The target was POP5, a mammalian protein subunit shared by ribonucleases P and MRP. Its binding site was a largely helical surface bordered by loops and a strand, and the binder was a nanobody.

Target sequence: MVRFKHRYLLCEVVSDDPRCRLTLEDRVLGTLVRDTIARVHGTFGAAACSIGFAVRYLNAYTGIVLLRCRKEFYRLVWSALPFITSLENKGHRYPCFLNTLHVGGTIRTCQKFLIQYNRRQLLILLQNCTDEGEREAIQKSVTKSCLLEEESAGEELSDSGGEETAEPME

Starting nanobody: QLQLVESGGGLVQAGGSMRLSCAASGSNDDDAMGWHRQAPGKQRELVAAIFEEYTSADDSVKGRFTISRDNTKNTVYLQMNSLKVEDTAVYYCARHSPFGPNERYWGQGTQVTVSS

The site centered on target residues Ala38 to Gly45 and Arg75 to Phe83. In the nanobody, numbered sequentially rather than by an antibody scheme, Asp30 of CDR1 and Glu52 of CDR2 formed salt bridges with target Arg75. Binder Phe51 and Tyr54 rested against target His41 and Leu76, while CDR3 covered target Trp78, Pro82 and Phe83. All structures and outcomes here reflect a computed picture of the interface, not a laboratory measurement.

The first mutant, H96Y with F99K, was predicted to strengthen binding greatly. Tyr96 kept the histidine's contacts with target Pro82 and Phe83, and Lys99 lay against target Trp78 as the phenylalanine had. Binder Pro98 switched its backbone hydrogen bond from target Thr100 to Trp78, and the backbone of binder Asp29 gained one to target Arg75. The loops may have settled better against the helix, though neither substitution could be credited alone. Both were carried forward in the current lead.

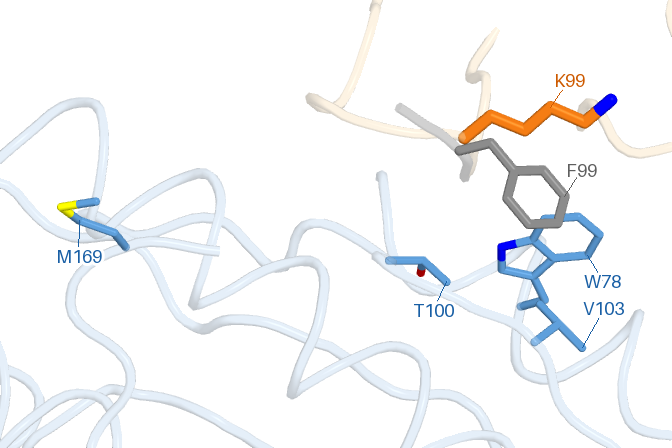
F99K near target Trp78 and Thr100, with the old side chain gray, the new one orange and target residues blue. In every panel, a dashed line is a polar contact in that particular model; the text counts only contacts that most of the models share.

Combining Y54E with G100P was computed to be highly unfavorable. Tyr54 had touched target His41, Phe44, Gly45 and Leu76, whereas Gly100 had only grazed the target. The mutant could not be placed reliably, but a carboxylate would plausibly be a poor replacement for a ring on this largely nonpolar patch.

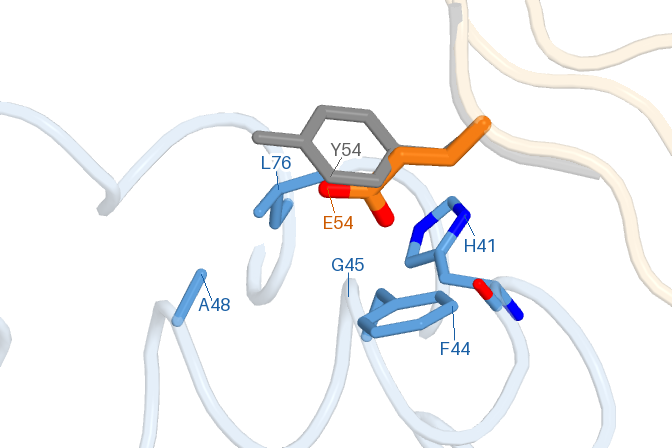
Y54E overlaid on the earlier pose, with target His41, Phe44, Gly45 and Leu76.

Y96A with G100P was predicted to weaken binding sharply. Ala96 still reached target Pro82 and Phe83, and Pro100 remained at the fringe of the site. A methyl group covers far less surface than a tyrosine ring, which may explain why retaining the same partners was not enough.

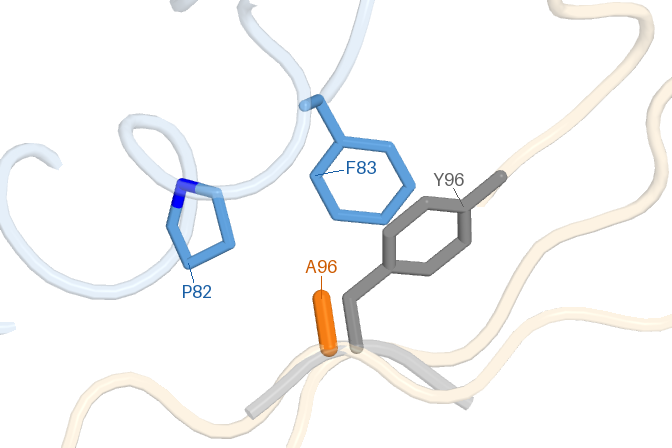
Y96A beside target Pro82 and Phe83.

The pair S56N and E103G was predicted to be very damaging. Ser56 had hydrogen-bonded to the target backbone at Arg39 and Val40, and Asn56 kept only the Arg39 bond. The nanobody shifted, losing the backbone bonds made by its Asp29 and Pro98. Glu103 had made no lasting target contact, so any harm from glycine may have come through a looser CDR3.

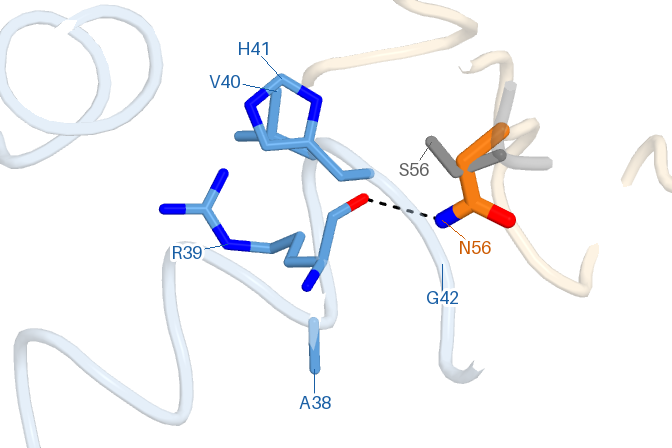
S56N alongside target Ala38 to Gly42.

P98L together with R104M was predicted to diminish binding severely. Pro98 had nestled against target Trp78, Ser79 and Pro82, and Arg104 had hydrogen-bonded to the target backbone at Pro82 and Ile84. No dependable arrangement emerged for the mutant. The loss of either proline's rigidity or arginine's hydrogen bond donors could have been responsible.

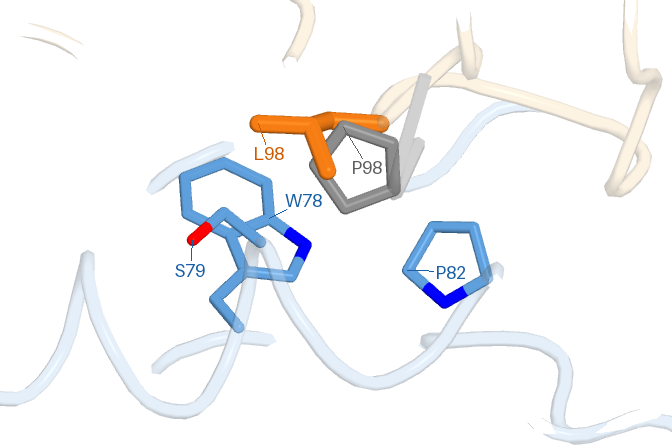
P98L with target Trp78, Ser79 and Pro82.

A mutant carrying F51Y and N102G was computed to be strongly unfavorable. Phe51 had sat among target His41, Arg75, Leu76 and Ser79, and Asn102 had touched target Pro82. The added hydroxyl might have been hard to accommodate, or glycine might have loosened CDR3, but the mutant's placement was too uncertain to tell.

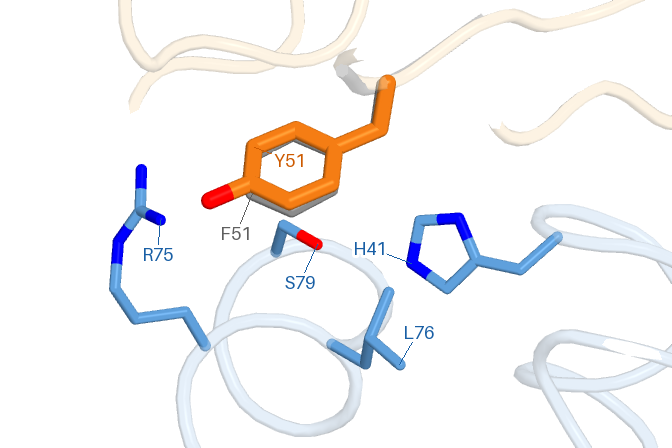
F51Y superimposed on the earlier pose, among target His41, Arg75, Leu76 and Ser79.

S56N paired with G100P was predicted to boost binding. Asn56 hydrogen-bonded to the target backbone at Ala38 and Arg39, rather than at Arg39 and Val40, and lay against target Arg39, His41 and Gly42. An amide reaches farther than a hydroxyl and may have suited the exposed backbone at this helix end. Pro100 only brushed target Asn99 and Thr100, though it could have stiffened CDR3. Their contributions were not separated, and both joined the current lead. Their earlier setbacks therefore probably arose from the accompanying substitutions or from those particular combinations.

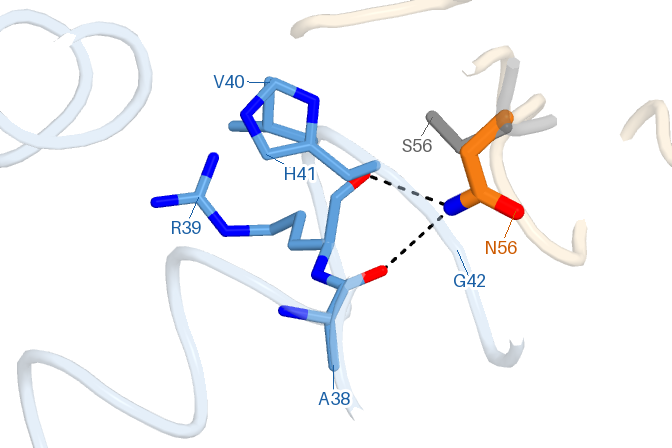
S56N with target Ala38, Arg39, Val40, His41 and Gly42.

Introducing A32N and P101T was predicted to weaken binding greatly. Ala32 had touched target Phe83, whereas Asn32 hydrogen-bonded to the backbone of target Trp78, and Thr101 made only glancing contacts. The nanobody moved, and its Asp30 lost the salt bridge to target Arg75. The new hydrogen bond apparently did not repay the disturbance.

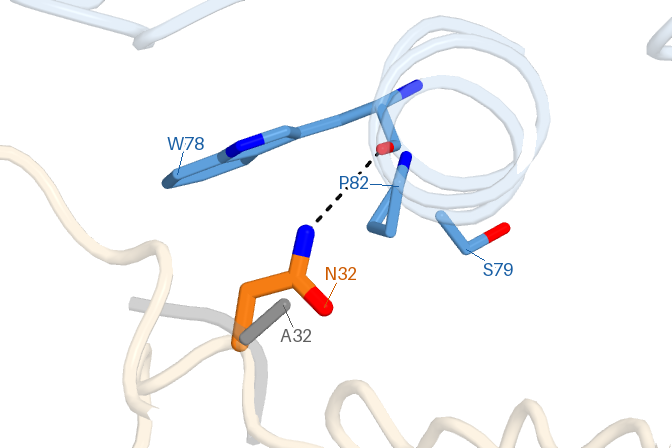
A32N near target Trp78, Ser79 and Pro82, with the old binder laid onto the new pose.

Y96W with P98E was computed to be very unfavorable. Trp96 kept the tyrosine's partners and added a hydrogen bond to the backbone of target Ser79. Glu98 formed a salt bridge with target Arg75 but gave up proline's contacts with target Ser79 and Pro82. CDR1 also lost contacts, suggesting that the new polar interactions came at the expense of overall fit.

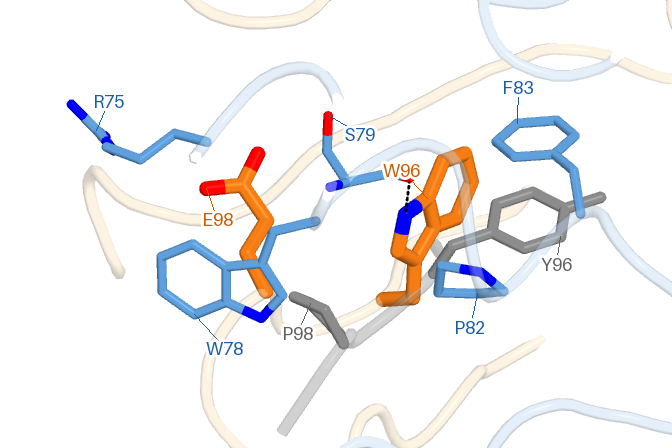
P98E and Y96W against target Arg75, Trp78, Ser79, Pro82 and Phe83.

The combination of F51Y and P98L was predicted to be highly damaging. Tyr51 gained a hydrogen bond to target Arg75 but left target Leu76, and the new leucine did not reach target Pro82 as proline had. Binder Asp30 and Lys99 also parted from target Trp78. Lost nonpolar contact seemed to outweigh an added bond.

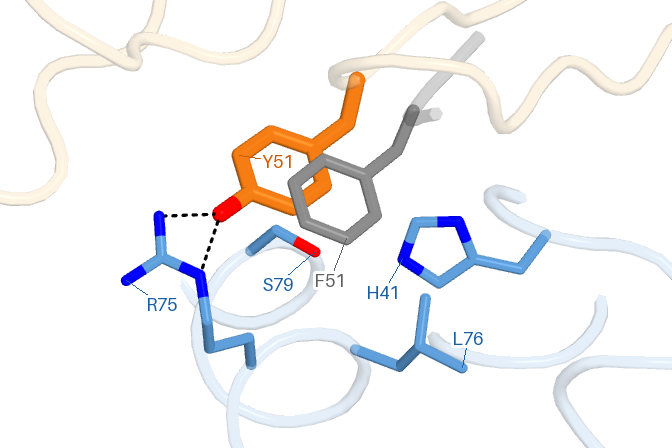
F51Y beside target His41, Arg75, Leu76 and Ser79.

D30K with P101Y was predicted to diminish binding sharply. Asp30 had paired with target Arg75 and touched target Trp78, but Lys30 found no stable partner. Tyr101 reached target Asn99, where proline had made no lasting contact. Placing a positive charge near the arginine was the likelier cause, although it was not tested alone.

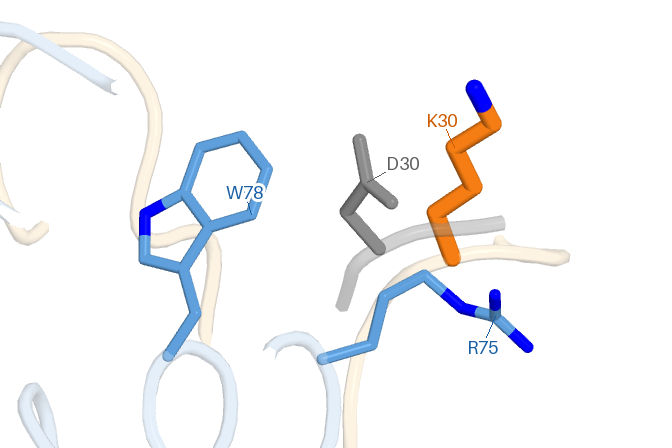
D30K near target Arg75 and Trp78.

Together, Y54K and Y96A were computed to be deeply unfavorable. Lys54 merely skimmed target Phe44, abandoning the patch that tyrosine had covered. Ala96 still met target Pro82 and Phe83, but binder Ala49 lost its contact with the latter. Removing both rings probably left too little surface buried.

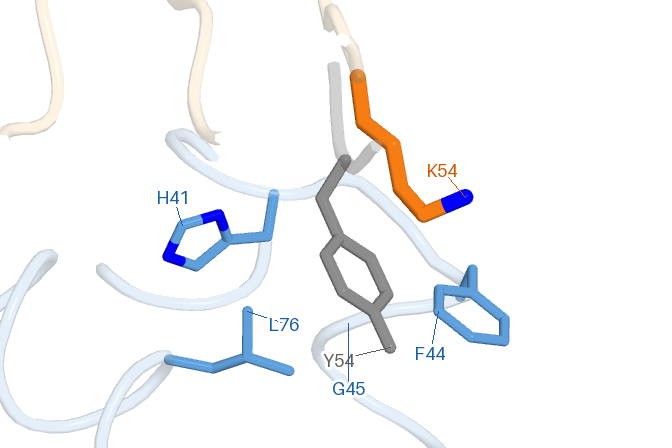
Y54K with target His41, Phe44, Gly45 and Leu76.

The mutant bearing F51E and Y54N was predicted to weaken binding severely. Glu51 kept target His41 and Ser79 but lost Arg75 and Leu76, while Asn54 made no persistent contact. The nanobody shifted, and its Asp30 salt bridge broke. These smaller polar side chains appeared unable to replace the aromatic cover over target Leu76.

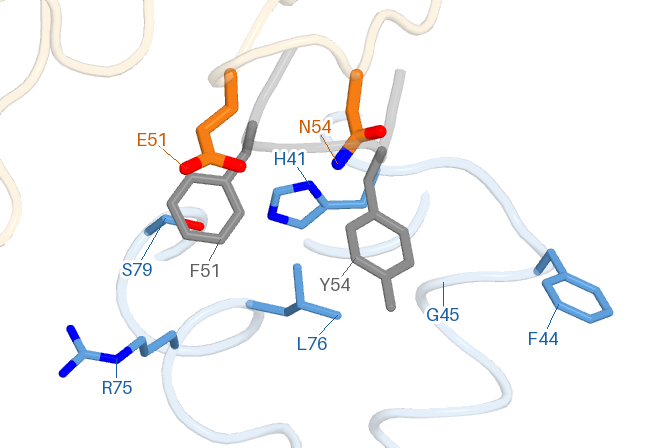
F51E and Y54N among target His41, Phe44, Arg75, Leu76 and Ser79.

A49F with S97V was predicted to be very damaging. Ala49 had fitted against target Val40 and Phe83, while Ser97 had scarcely reached target Pro82. The mutant yielded no trustworthy complex, so crowding by a phenyl ring in a space suited to a methyl group remained an inference.

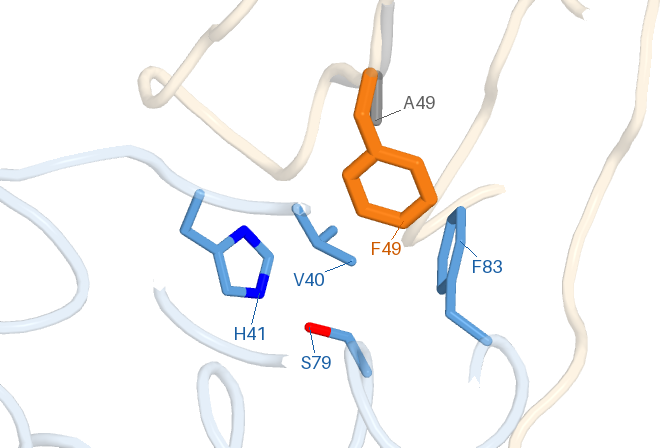
A49F overlaid on the earlier pose, with target Val40, His41, Ser79 and Phe83.

Pairing Y54T with P98L was computed to be unfavorable. Of the tyrosine's partners, Thr54 kept only target His41, and the leucine again lacked proline's contact with target Pro82. Binder Phe51 also lost target Leu76. Reduced coverage could account for the decline, but the contacts did not explain why it was milder than in the other P98L mutants.

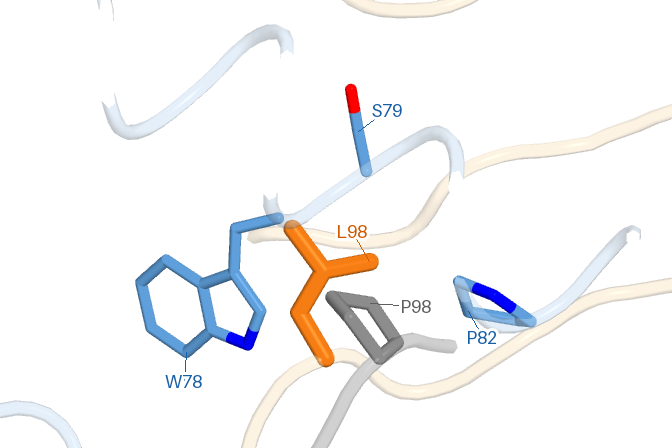
P98L beside target Trp78, Ser79 and Pro82.

E52Y and N102Y were together predicted to diminish binding greatly. Glu52 had formed a salt bridge with target Arg75, and in the current lead Asn102 hydrogen-bonded to the backbone of target Leu98 and touched target Asn99. The mutant's position was unresolved. Tyrosine could not supply the lost charge, and it may have been too bulky beside the strand.

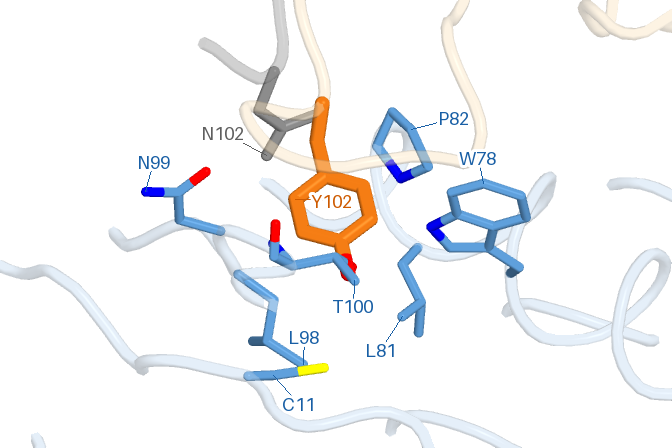
N102Y laid onto the earlier pose, near target Trp78, Pro82, Leu98 and Asn99.

A49M with Y96M was computed to be strongly unfavorable. Ala49 and Tyr96 had both touched target Phe83, along with target Val40 and Pro82, respectively. No reliable placement was found. Methionine is nonpolar, but it may have been too long for the first position and too flexible to replace a flat ring at the second.

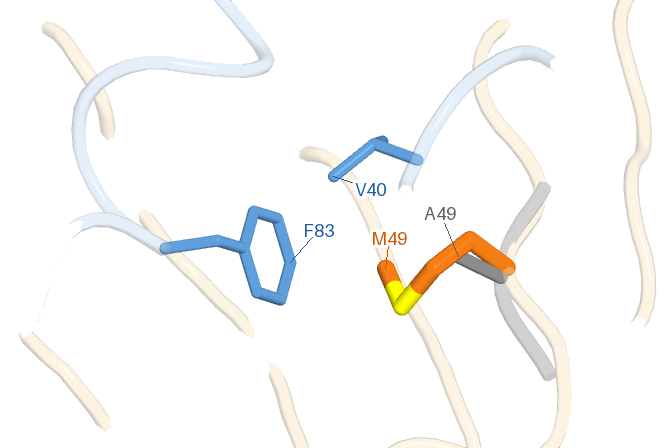
A49M with target Val40 and Phe83.

A49L combined with P98T was predicted to weaken binding sharply. The substitutions replaced the small side chain facing target Val40 and Phe83 and the rigid ring against target Trp78, Ser79 and Pro82. New contacts could not be assigned with confidence, leaving crowding and a less ordered CDR3 as possible causes.

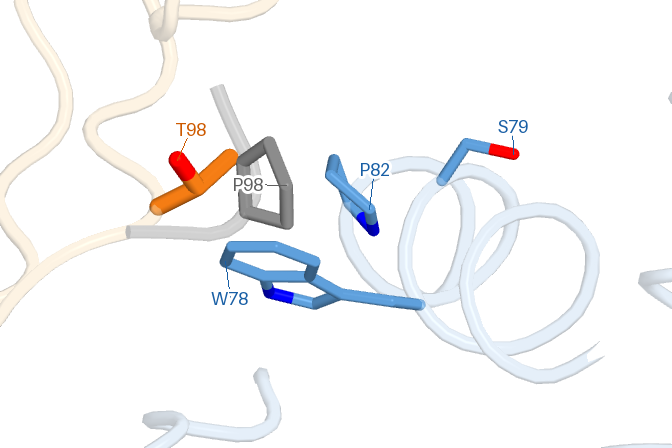
P98T near target Trp78, Ser79 and Pro82.

The best design overall carried S56N, H96Y, F99K and G100P. Its interface was modelled with confidence, and the substitutions together were predicted to be highly advantageous relative to the start.

Final nanobody: QLQLVESGGGLVQAGGSMRLSCAASGSNDDDAMGWHRQAPGKQRELVAAIFEEYTNADDSVKGRFTISRDNTKNTVYLQMNSLKVEDTAVYYCARYSPKPPNERYWGQGTQVTVSS

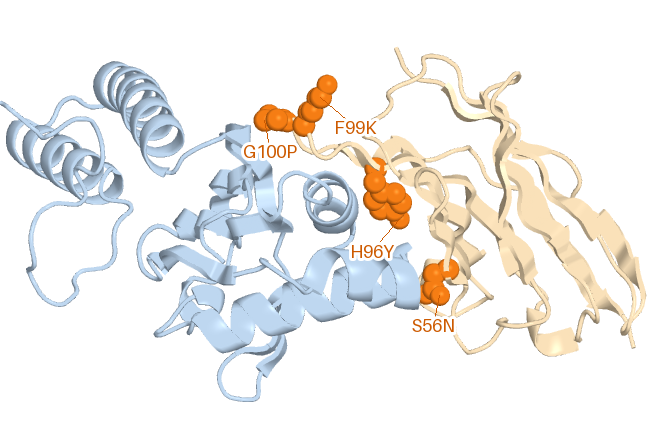
The final complex, with the target pale blue, the binder pale orange and side chains that differ from the start as orange spheres.

The predictions favored a binder that covered POP5's helices with rings: Phe51 and Tyr54 over target His41 and Leu76, Tyr96 over target Pro82 and Phe83, and Pro98 against target Trp78, Ser79 and Pro82. They also favored keeping small side chains at binder positions 32 and 49 beside target Phe83, and acidic ones at binder positions 30 and 52 around target Arg75. At the edges, the preferred design used Asn56 and Asn102 to hydrogen-bond to the target backbone, with Lys99 alongside target Trp78 and Pro100 possibly steadying the loop.

Because substitutions always came in pairs, these preferences remained inferences. With that caution, the predictions argued against enlarging binder position 49, reversing the charge at 30, replacing the proline at 98, adding a hydroxyl to the ring at 51, or removing the rings at 51, 54 and 96. Above all, they disfavored gaining a hydrogen bond or salt bridge at the cost of close nonpolar fit.